Side-chain swaps in a nanobody against a Bacillaceae CxxH/CxxC protein

The target is a CxxH/CxxC protein of the BA_5709 family from Bacillaceae, or possibly one domain of it: MKYLIDHKQKLIHKTAYAGDACRFNETPLEEREVSHSKDDIDTLIKTKGYMVCENCYHSNSFIVK

The starting binder is a nanobody (VHH) of 121 residues: QVQLVETGGGSVQAGDSLTLSCAASERTSRIIVMGWYRQVPGKEREPVAALFMGTGRTNYADSVEGRFTISRDNAKNTMYLRMSSLKPEDTAVYYCAALALIDVDDPYLYWGQGTQVTVSS

The two are predicted to dock like this:
């Protein structure tokens, strides 16, 4: 799995699903990072307050229509 | 693992207000959406409201929009549903739900045990 880390917004995107709706292109290049490390992403979420992108993770469909 | 505890249910008259609370067992950034569902006996559980933890965005079912408000207290890891202008049709068991990441690729939906809300005409 390939992840795009937006360090400015503290968001994790999945590169396979990322698009214009994610707006990660608005974050400066030096504040964006690609990672293939699931464990590093889990650590960012657990210890550094990172969240997942609503669009990339389709969280809109899990609770309310 | 996330445990959810609902409180605040009860019996009220039409037009009254109630506030439901949902306390999560631990503070974790792994919860990405919290919300409320309700169920009338013999029918499927239906969504009521959702709060997206990353953005603070809220969604409501059409039947409750303008009457119900979902909110959170980040310090206490607690979500609230303020229900106003209650109608007999709002009578149901209300369930708190939380979508949490087991790992970054594996979301899992956790449920509370439910709290009864009864609205009499």
């Amino acid at each position: 799995m390939k992840y795009l880390i937006d360090h400015k917004q503290k968001l994790i995107h999945k590169t396979a699903y990322a698009g214009d709706a994610c707006r990660f292109n608005e974050t400066p290049l030096e504040e964006r990072e690609v990672s293939h490390s699931k464990d590093d992403i889990d650590t960012l979420i657990k210890t550094k307050g990172y969240m997942v992108c609503e669009n990339c993770y389709h969280s809109n469909s899990f609770i309310v229509k | 693992q996330v445990q959810l505890v609902e409180t605040g249910g009860g019996s009220v008259q039409a037009g009254d207000s109630l506030t439901l609370s949902c306390a999560a067992s631990e503070r974790t950034s792994r919860i990405i959406v919290m919300g409320w569902y309700r169920q009338v006996p013999g029918k499927e559980r239906e969504p009521v409201a959702a709060l997206f933890m990353g953005t603070g965005r809220t969604n409501y079912a059409d039947s409750v929009e303008g009457r119900f408000t979902i909110s959170r207290d980040n310090a206490k890891n607690t979500m609230y549903l303020r229900m106003s202008s209650l109608k007999p049709e709002d009578t149901a068991v209300y369930y708190c739900a939380a979508l949490a990441l087991i790992d970054v690729d594996d979301p899992y939906l956790y449920w509370g045990q439910g709290t009864q809300v009864t609205v009499s005409s």

The site combines helical target residues, including K38, D42, I45, E54 and Y57, with strand residues Y3, L11 and K14 and the loop stretches G49 to V52 and H58 to K65. Initially, the binder's CDR3 reaches from target K38 to F62, CDR1 meets target M51 and V52, CDR2 gathers around target E54, and the framework lies along target F62 to V64.

Numbering is sequential along each chain and follows no antibody scheme. Every structure and binding effect described here is predicted by computation, not measured. Each candidate is compared with the parent, meaning the best design so far.

1. F52K in CDR2 and P107L in CDR3 are together predicted to be advantageous. F52 rests against target E54, S59 and N60; lysine keeps only E54 but forms a salt bridge with it, while binder T55 and R57 lose their polar links there. Leucine reaches target Y57 and S59, where proline had no lasting contact. Either charge pairing or added packing could explain the gain, and both swaps are carried forward.

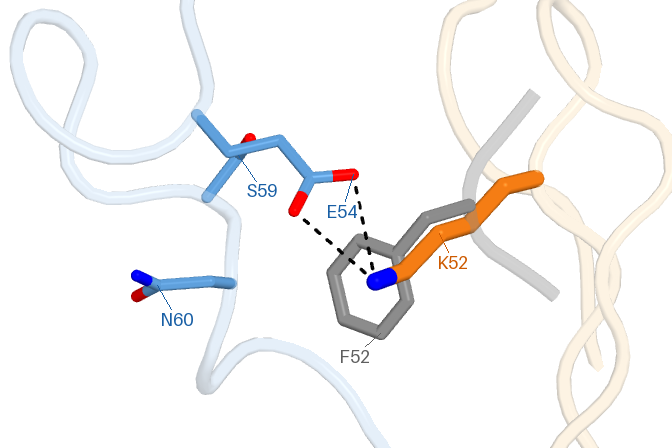
F52K beside target E54, S59 and N60, with the old side chain gray, the new one orange and target residues blue. Here and below, any dashes link polar atoms that lie close in one sampled model; the description keeps to bonds found in a majority of the models.

2. With L101T and L109F, both in CDR3, predicted affinity decreases sharply. In the parent, L101 lies against target V52 and Y57, and L109 against target F62. The candidate cannot be placed reliably, so lost hydrophobic contact and crowding by the larger ring are only possible explanations. The parent stays.

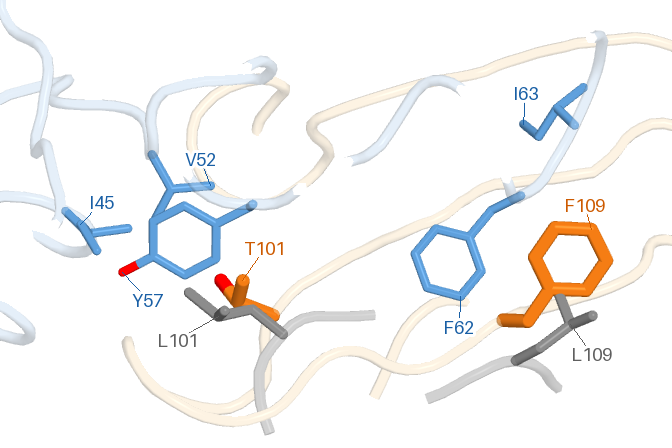
L101T and L109F with target I45, V52, Y57, F62 and I63.

3. D103N in CDR3 is favored by the calculation. Aspartate forms a salt bridge with target K38, whereas neutral asparagine has no persistent partner. Elsewhere, binder R30 settles against target I45 and is no longer close to the like charge of target K46, which may outweigh the lost bridge. N103 joins the parent.

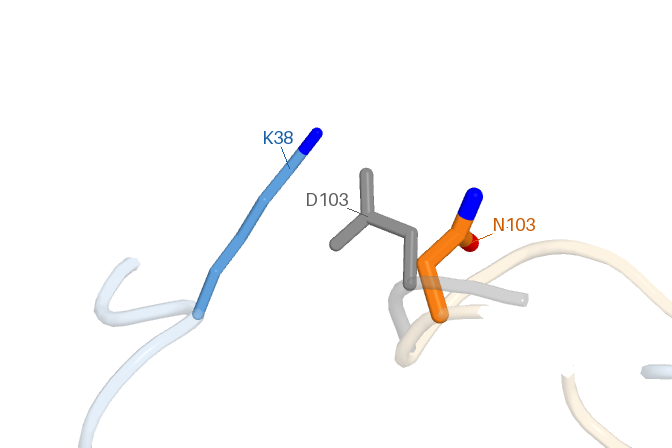
D103N with target K38.

4. Pairing R30G in CDR1 with K52F in CDR2 is predicted to be very damaging. The swaps remove an arginine that touches target I45 and hydrogen-bonds to its backbone, along with the lysine paired with target E54. No dependable arrangement emerges to show which loss matters, and neither swap is kept.

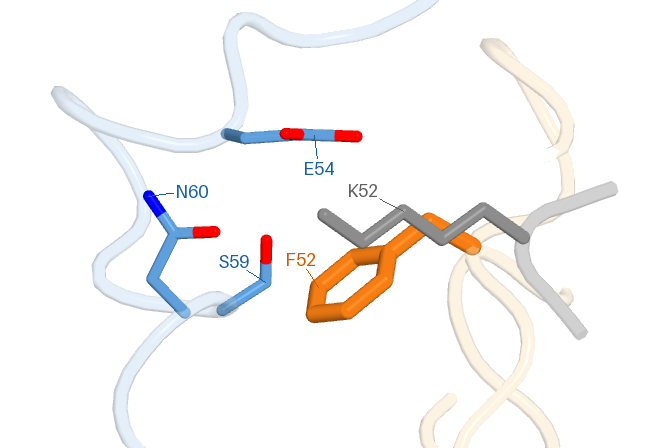
K52F with target E54, S59 and N60.

5. K52F alone is predicted to be tolerated, with little change either way. Phenylalanine contacts target E54 and I63, and binder R57 takes over the salt bridge to E54, plausibly compensating. This points to R30G, alone or in combination, as the trouble in candidate 4. The parent retains K52.

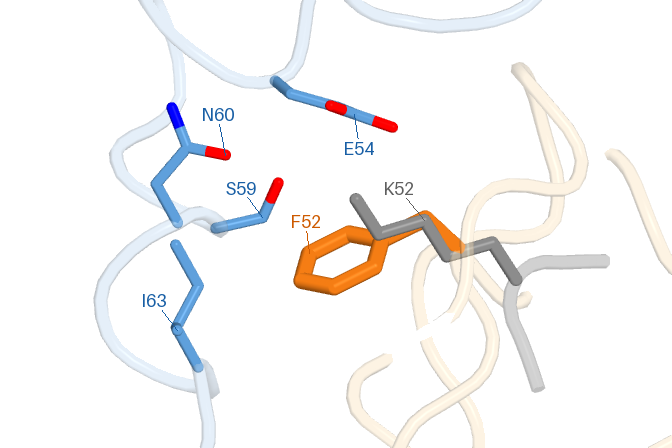
K52F with target E54, S59, N60 and I63.

6. With S29N in CDR1 and L99E in CDR3, the modelled interaction gets stronger. S29 has no stable contact, but asparagine hydrogen-bonds to the backbone of target G49 and Y50. Glutamate gives up leucine's contact with target F62 for hydrogen bonds to target S59 and S61, whose hydroxyls suit a carboxylate. Binder R30 also pairs with target D42, and binder D62 makes a backbone hydrogen bond with target K65. Both swaps are adopted, though their contributions cannot be separated.

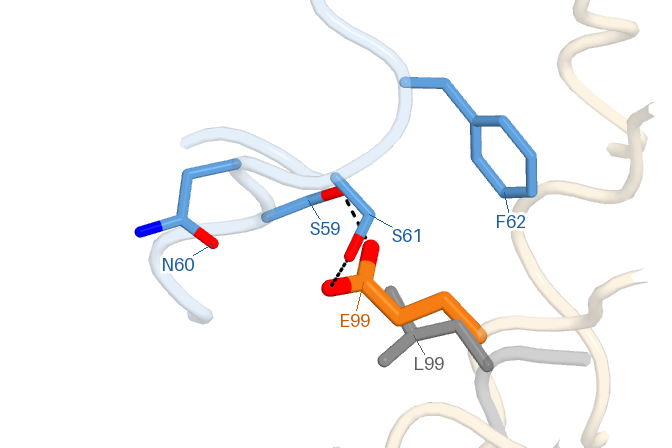
L99E with target S59, N60, S61 and F62.

7. A97T in CDR3 is predicted to be harmful. Alanine sits against target F62; threonine loses that contact, and binder D62 releases target K65. A branched, polar side chain probably fits poorly beside this ring, and alanine stays.

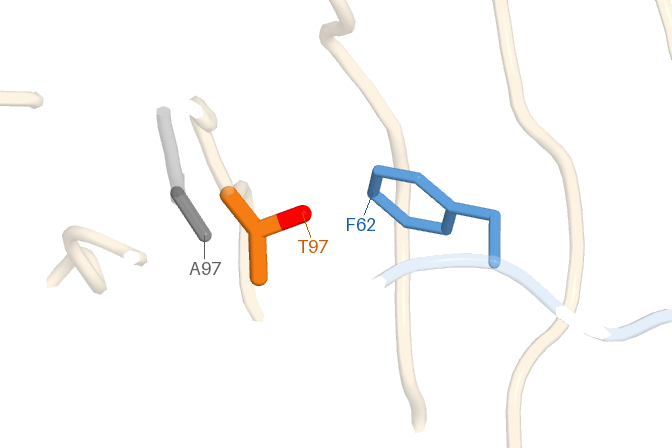
A97T with target F62.

8. L109F in CDR3, now by itself, is disfavored by the calculation. Leucine meets target S61 and F62, while phenylalanine only grazes S61, and the link from binder D62 to target K65 disappears. The rigid ring seems less able to follow this loop, so the parent keeps leucine.

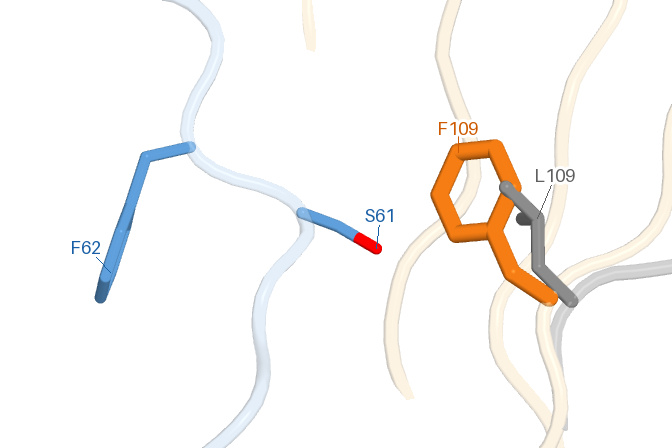
L109F with target S61 and F62.

9. N29S and L107P restore starting residues in CDR1 and CDR3, and predicted affinity decreases greatly. Serine bonds to the backbone of target I45 in place of G49 and Y50. Proline gives up target Y57 and S59, and binder V104 loses its backbone hydrogen bond to Y57. The result supports keeping N29 and L107 without saying which matters more.

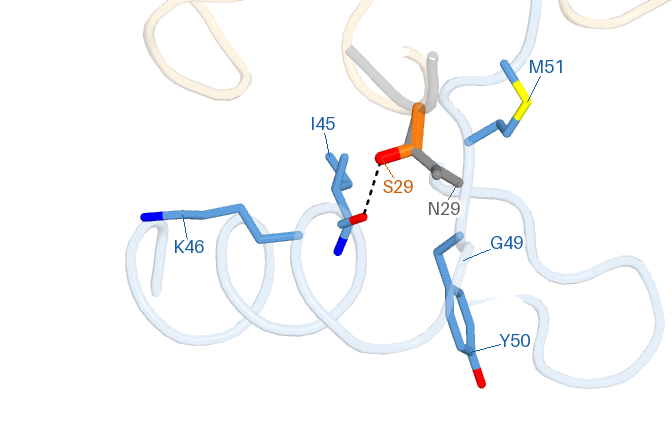
N29S with target I45, K46, G49, Y50 and M51.

10. When R30S in CDR1 accompanies E99L in CDR3, the modelled interaction gets weaker. Serine merely brushes target I45 and cannot replace arginine's salt bridge to target D42. Leucine regains target F62 but forfeits the hydrogen bonds to target S59 and S61. The added nonpolar contact apparently does not repay the polar losses, and the parent stands.

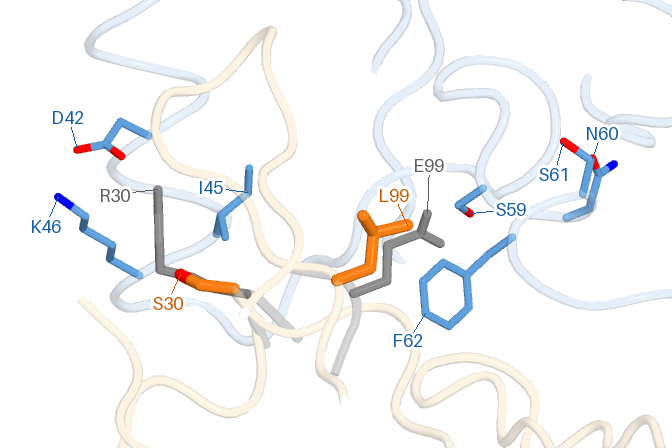
E99L and R30S with target D42, I45, K46 and S59 to F62.

11. E99T and V104Q, both in CDR3, are strongly disfavored by the calculation. In the parent, E99 bonds to target S59 and S61, while V104 nestles against target K38, I41 and D42. Threonine may be too short, or glutamine too long and polar, but there is no trustworthy model of the complex to decide. Both are dropped.

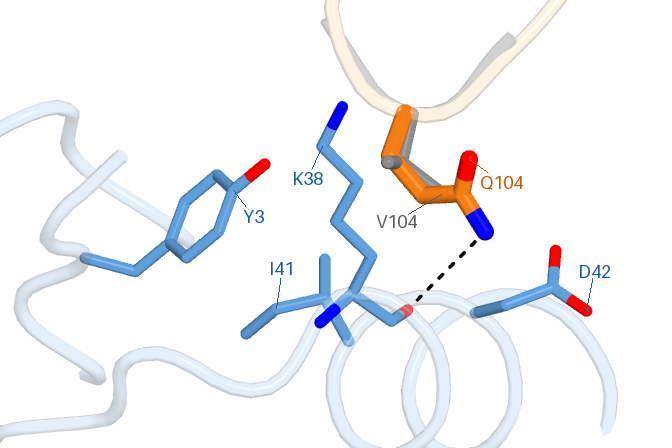
V104Q with target Y3, K38, I41 and D42.

12. The combination of K52Y in CDR2 and D105E in CDR3 is predicted to be damaging. Tyrosine touches target E54 without lysine's salt bridge. Glutamate preserves aspartate's hydrogen bonds to target Y3 and K14 and reaches target M1, but its contact with target K38 is no longer a salt bridge. Either lost charge pair could contribute, and the parent is unchanged.

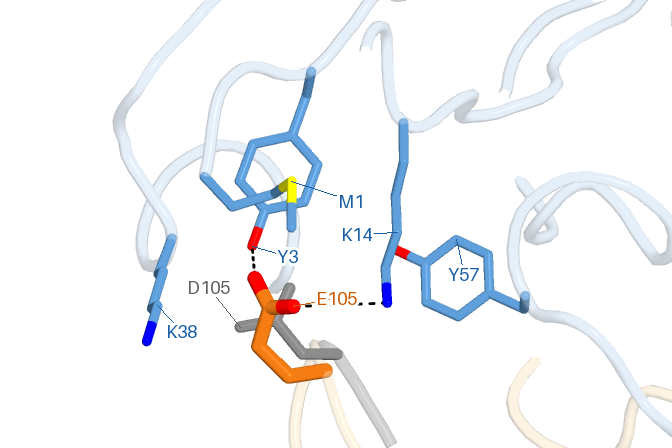
D105E with target M1, Y3, K14, K38 and Y57.

13. After G35Y in CDR1, predicted affinity decreases. Glycine lies just within reach of target F62, whereas tyrosine skims target H58, N60 and I63. The binder shifts, parting its V33 from target F62 and its P47 from target V64. There is probably too little room for a ring, and glycine remains.

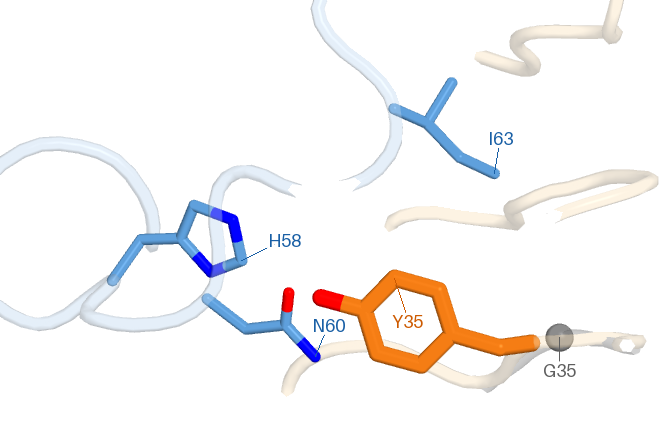
G35Y with target H58, N60 and I63, the old binder laid onto the new pose.

14. E99D in CDR3 is predicted to be harmful. Aspartate still hydrogen-bonds to target S59 and S61 but loses glutamate's packing against S59. Since the charge is the same, side-chain length appears to matter, and E99 stays.

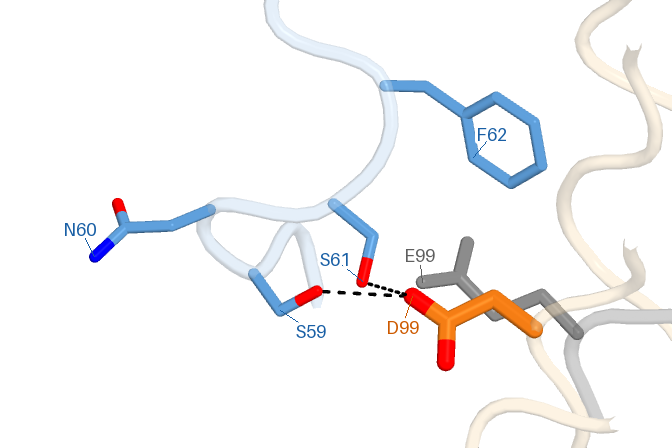
E99D with target S59, N60, S61 and F62.

15. With R30I in CDR1 and E99S in CDR3, the modelled interaction gets much weaker. Isoleucine touches target M51 instead of pairing with target D42, and serine holds neither target S59 nor S61. Binder D62 also leaves target K65. As in candidate 10, removing these polar anchors together seems costly, and neither swap is retained.

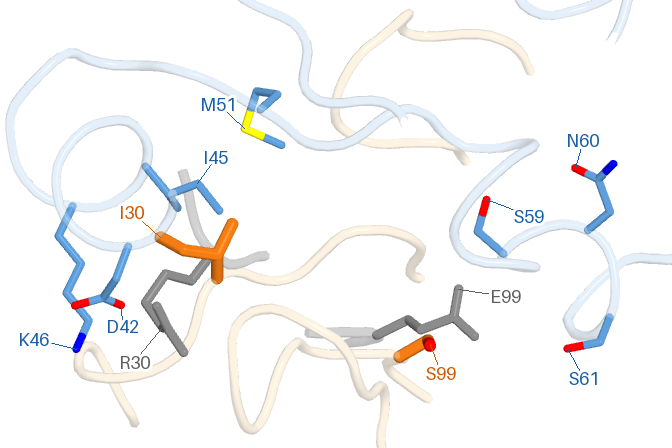
E99S and R30I with target D42, I45, K46, M51 and S59 to S61.

16. K52Y alone in CDR2 is predicted to be harmless, with no clear gain. Tyrosine stays against target E54 although the salt bridge goes, so that bridge looks dispensable here. The loss in candidate 12 therefore probably involves D105E, alone or in combination. K52 remains in the parent.

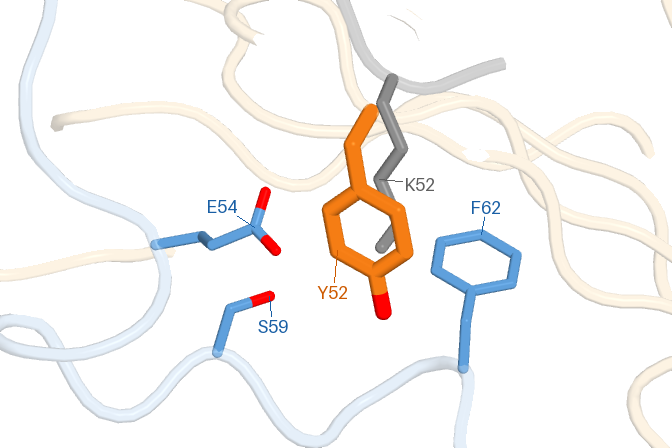
K52Y with target E54, S59 and F62.

17. E99R, a charge reversal in CDR3, is disfavored by the calculation. Arginine still leans on target S59 but lacks glutamate's hydrogen bonds to S59 and S61, and binder D62 loses target K65. Length alone appears insufficient, so glutamate is kept.

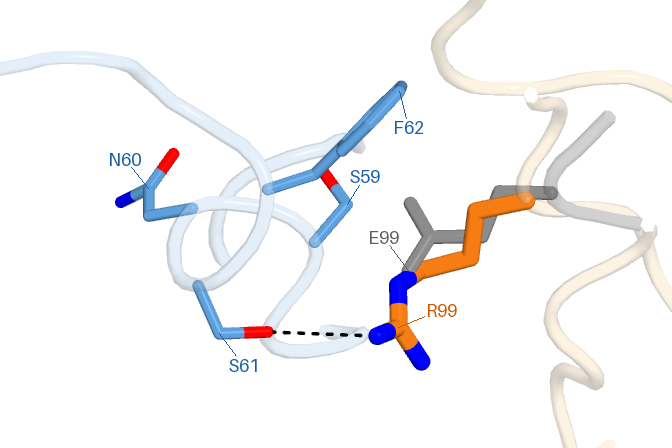
E99R with target S59, N60, S61 and F62.

18. G54V in CDR2 is predicted to be helpful. Glycine hardly reaches target M51, whereas valine fits against both L11 and M51 of the target. Binder E99 also gains a hydrogen bond to the backbone of target N60. Covering the hydrophobic patch plausibly outweighs losses such as the contact of binder I32 with M51, and V54 is carried forward.

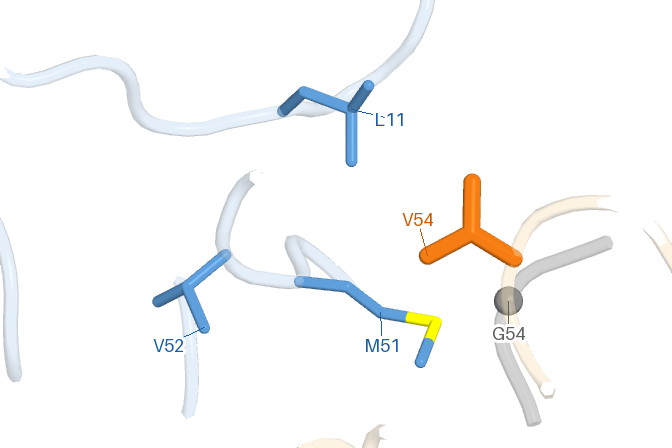
G54V with target L11, M51 and V52.

19. With T28S in CDR1 and K52F in CDR2, predicted affinity decreases. Neither residue at binder position 28 holds on to the target. Phenylalanine rests on target E54 and binder R57 again takes over the salt bridge, but binder R30 loses target D42. Because K52F was neutral in an earlier parent, the cause could be T28S or the changed surroundings; the contacts do not settle it. Both swaps are discarded.

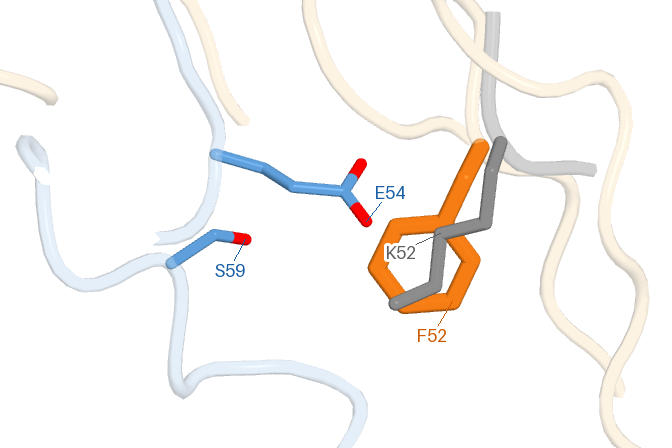
K52F with target E54 and S59.

The best design overall is candidate 18, which carries S29N, F52K, G54V, L99E, D103N and P107L and is strongly favored over the start by the calculation.

Its sequence is: QVQLVETGGGSVQAGDSLTLSCAASERTNRIIVMGWYRQVPGKEREPVAALKMVTGRTNYADSVEGRFTISRDNAKNTMYLRMSSLKPEDTAVYYCAAEALINVDDLYLYWGQGTQVTVSS

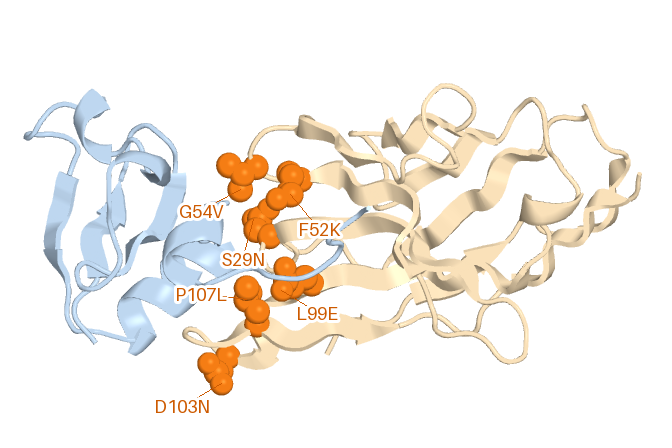
The whole final complex, with the target pale blue, the binder pale orange and side chains that differ from the start as orange spheres.

Against this target, the predictions favor a CDR3 that combines aliphatic packing with well-placed acids. Glutamate at binder position 99 seems to offer both the reach and the hydrogen bonding that target S59 and S61 need. Binder L101, V104 and L107 cover the surface around target Y57 and the helix bearing K38 and D42, while binder D105 engages target Y3, K14 and K38. At position 103, neutral asparagine is preferred to aspartate despite the lost salt bridge.

Outside CDR3, the predictions favor valine at 54 against target L11 and M51. They also support N29 near target G49 and R30 opposite target D42, though that evidence comes from paired swaps. Binder Y37, P47 and D62 hold the target stretch from F62 to K65. Position 52 is more permissive, accepting phenylalanine or tyrosine as single swaps for lysine.

The calculations argue against adding bulk at binder G35, A97 or L109, near target F62, and against shortening E99 or reversing its charge. Polar replacements for L101 and V104 also look risky, although each is tried only alongside another swap.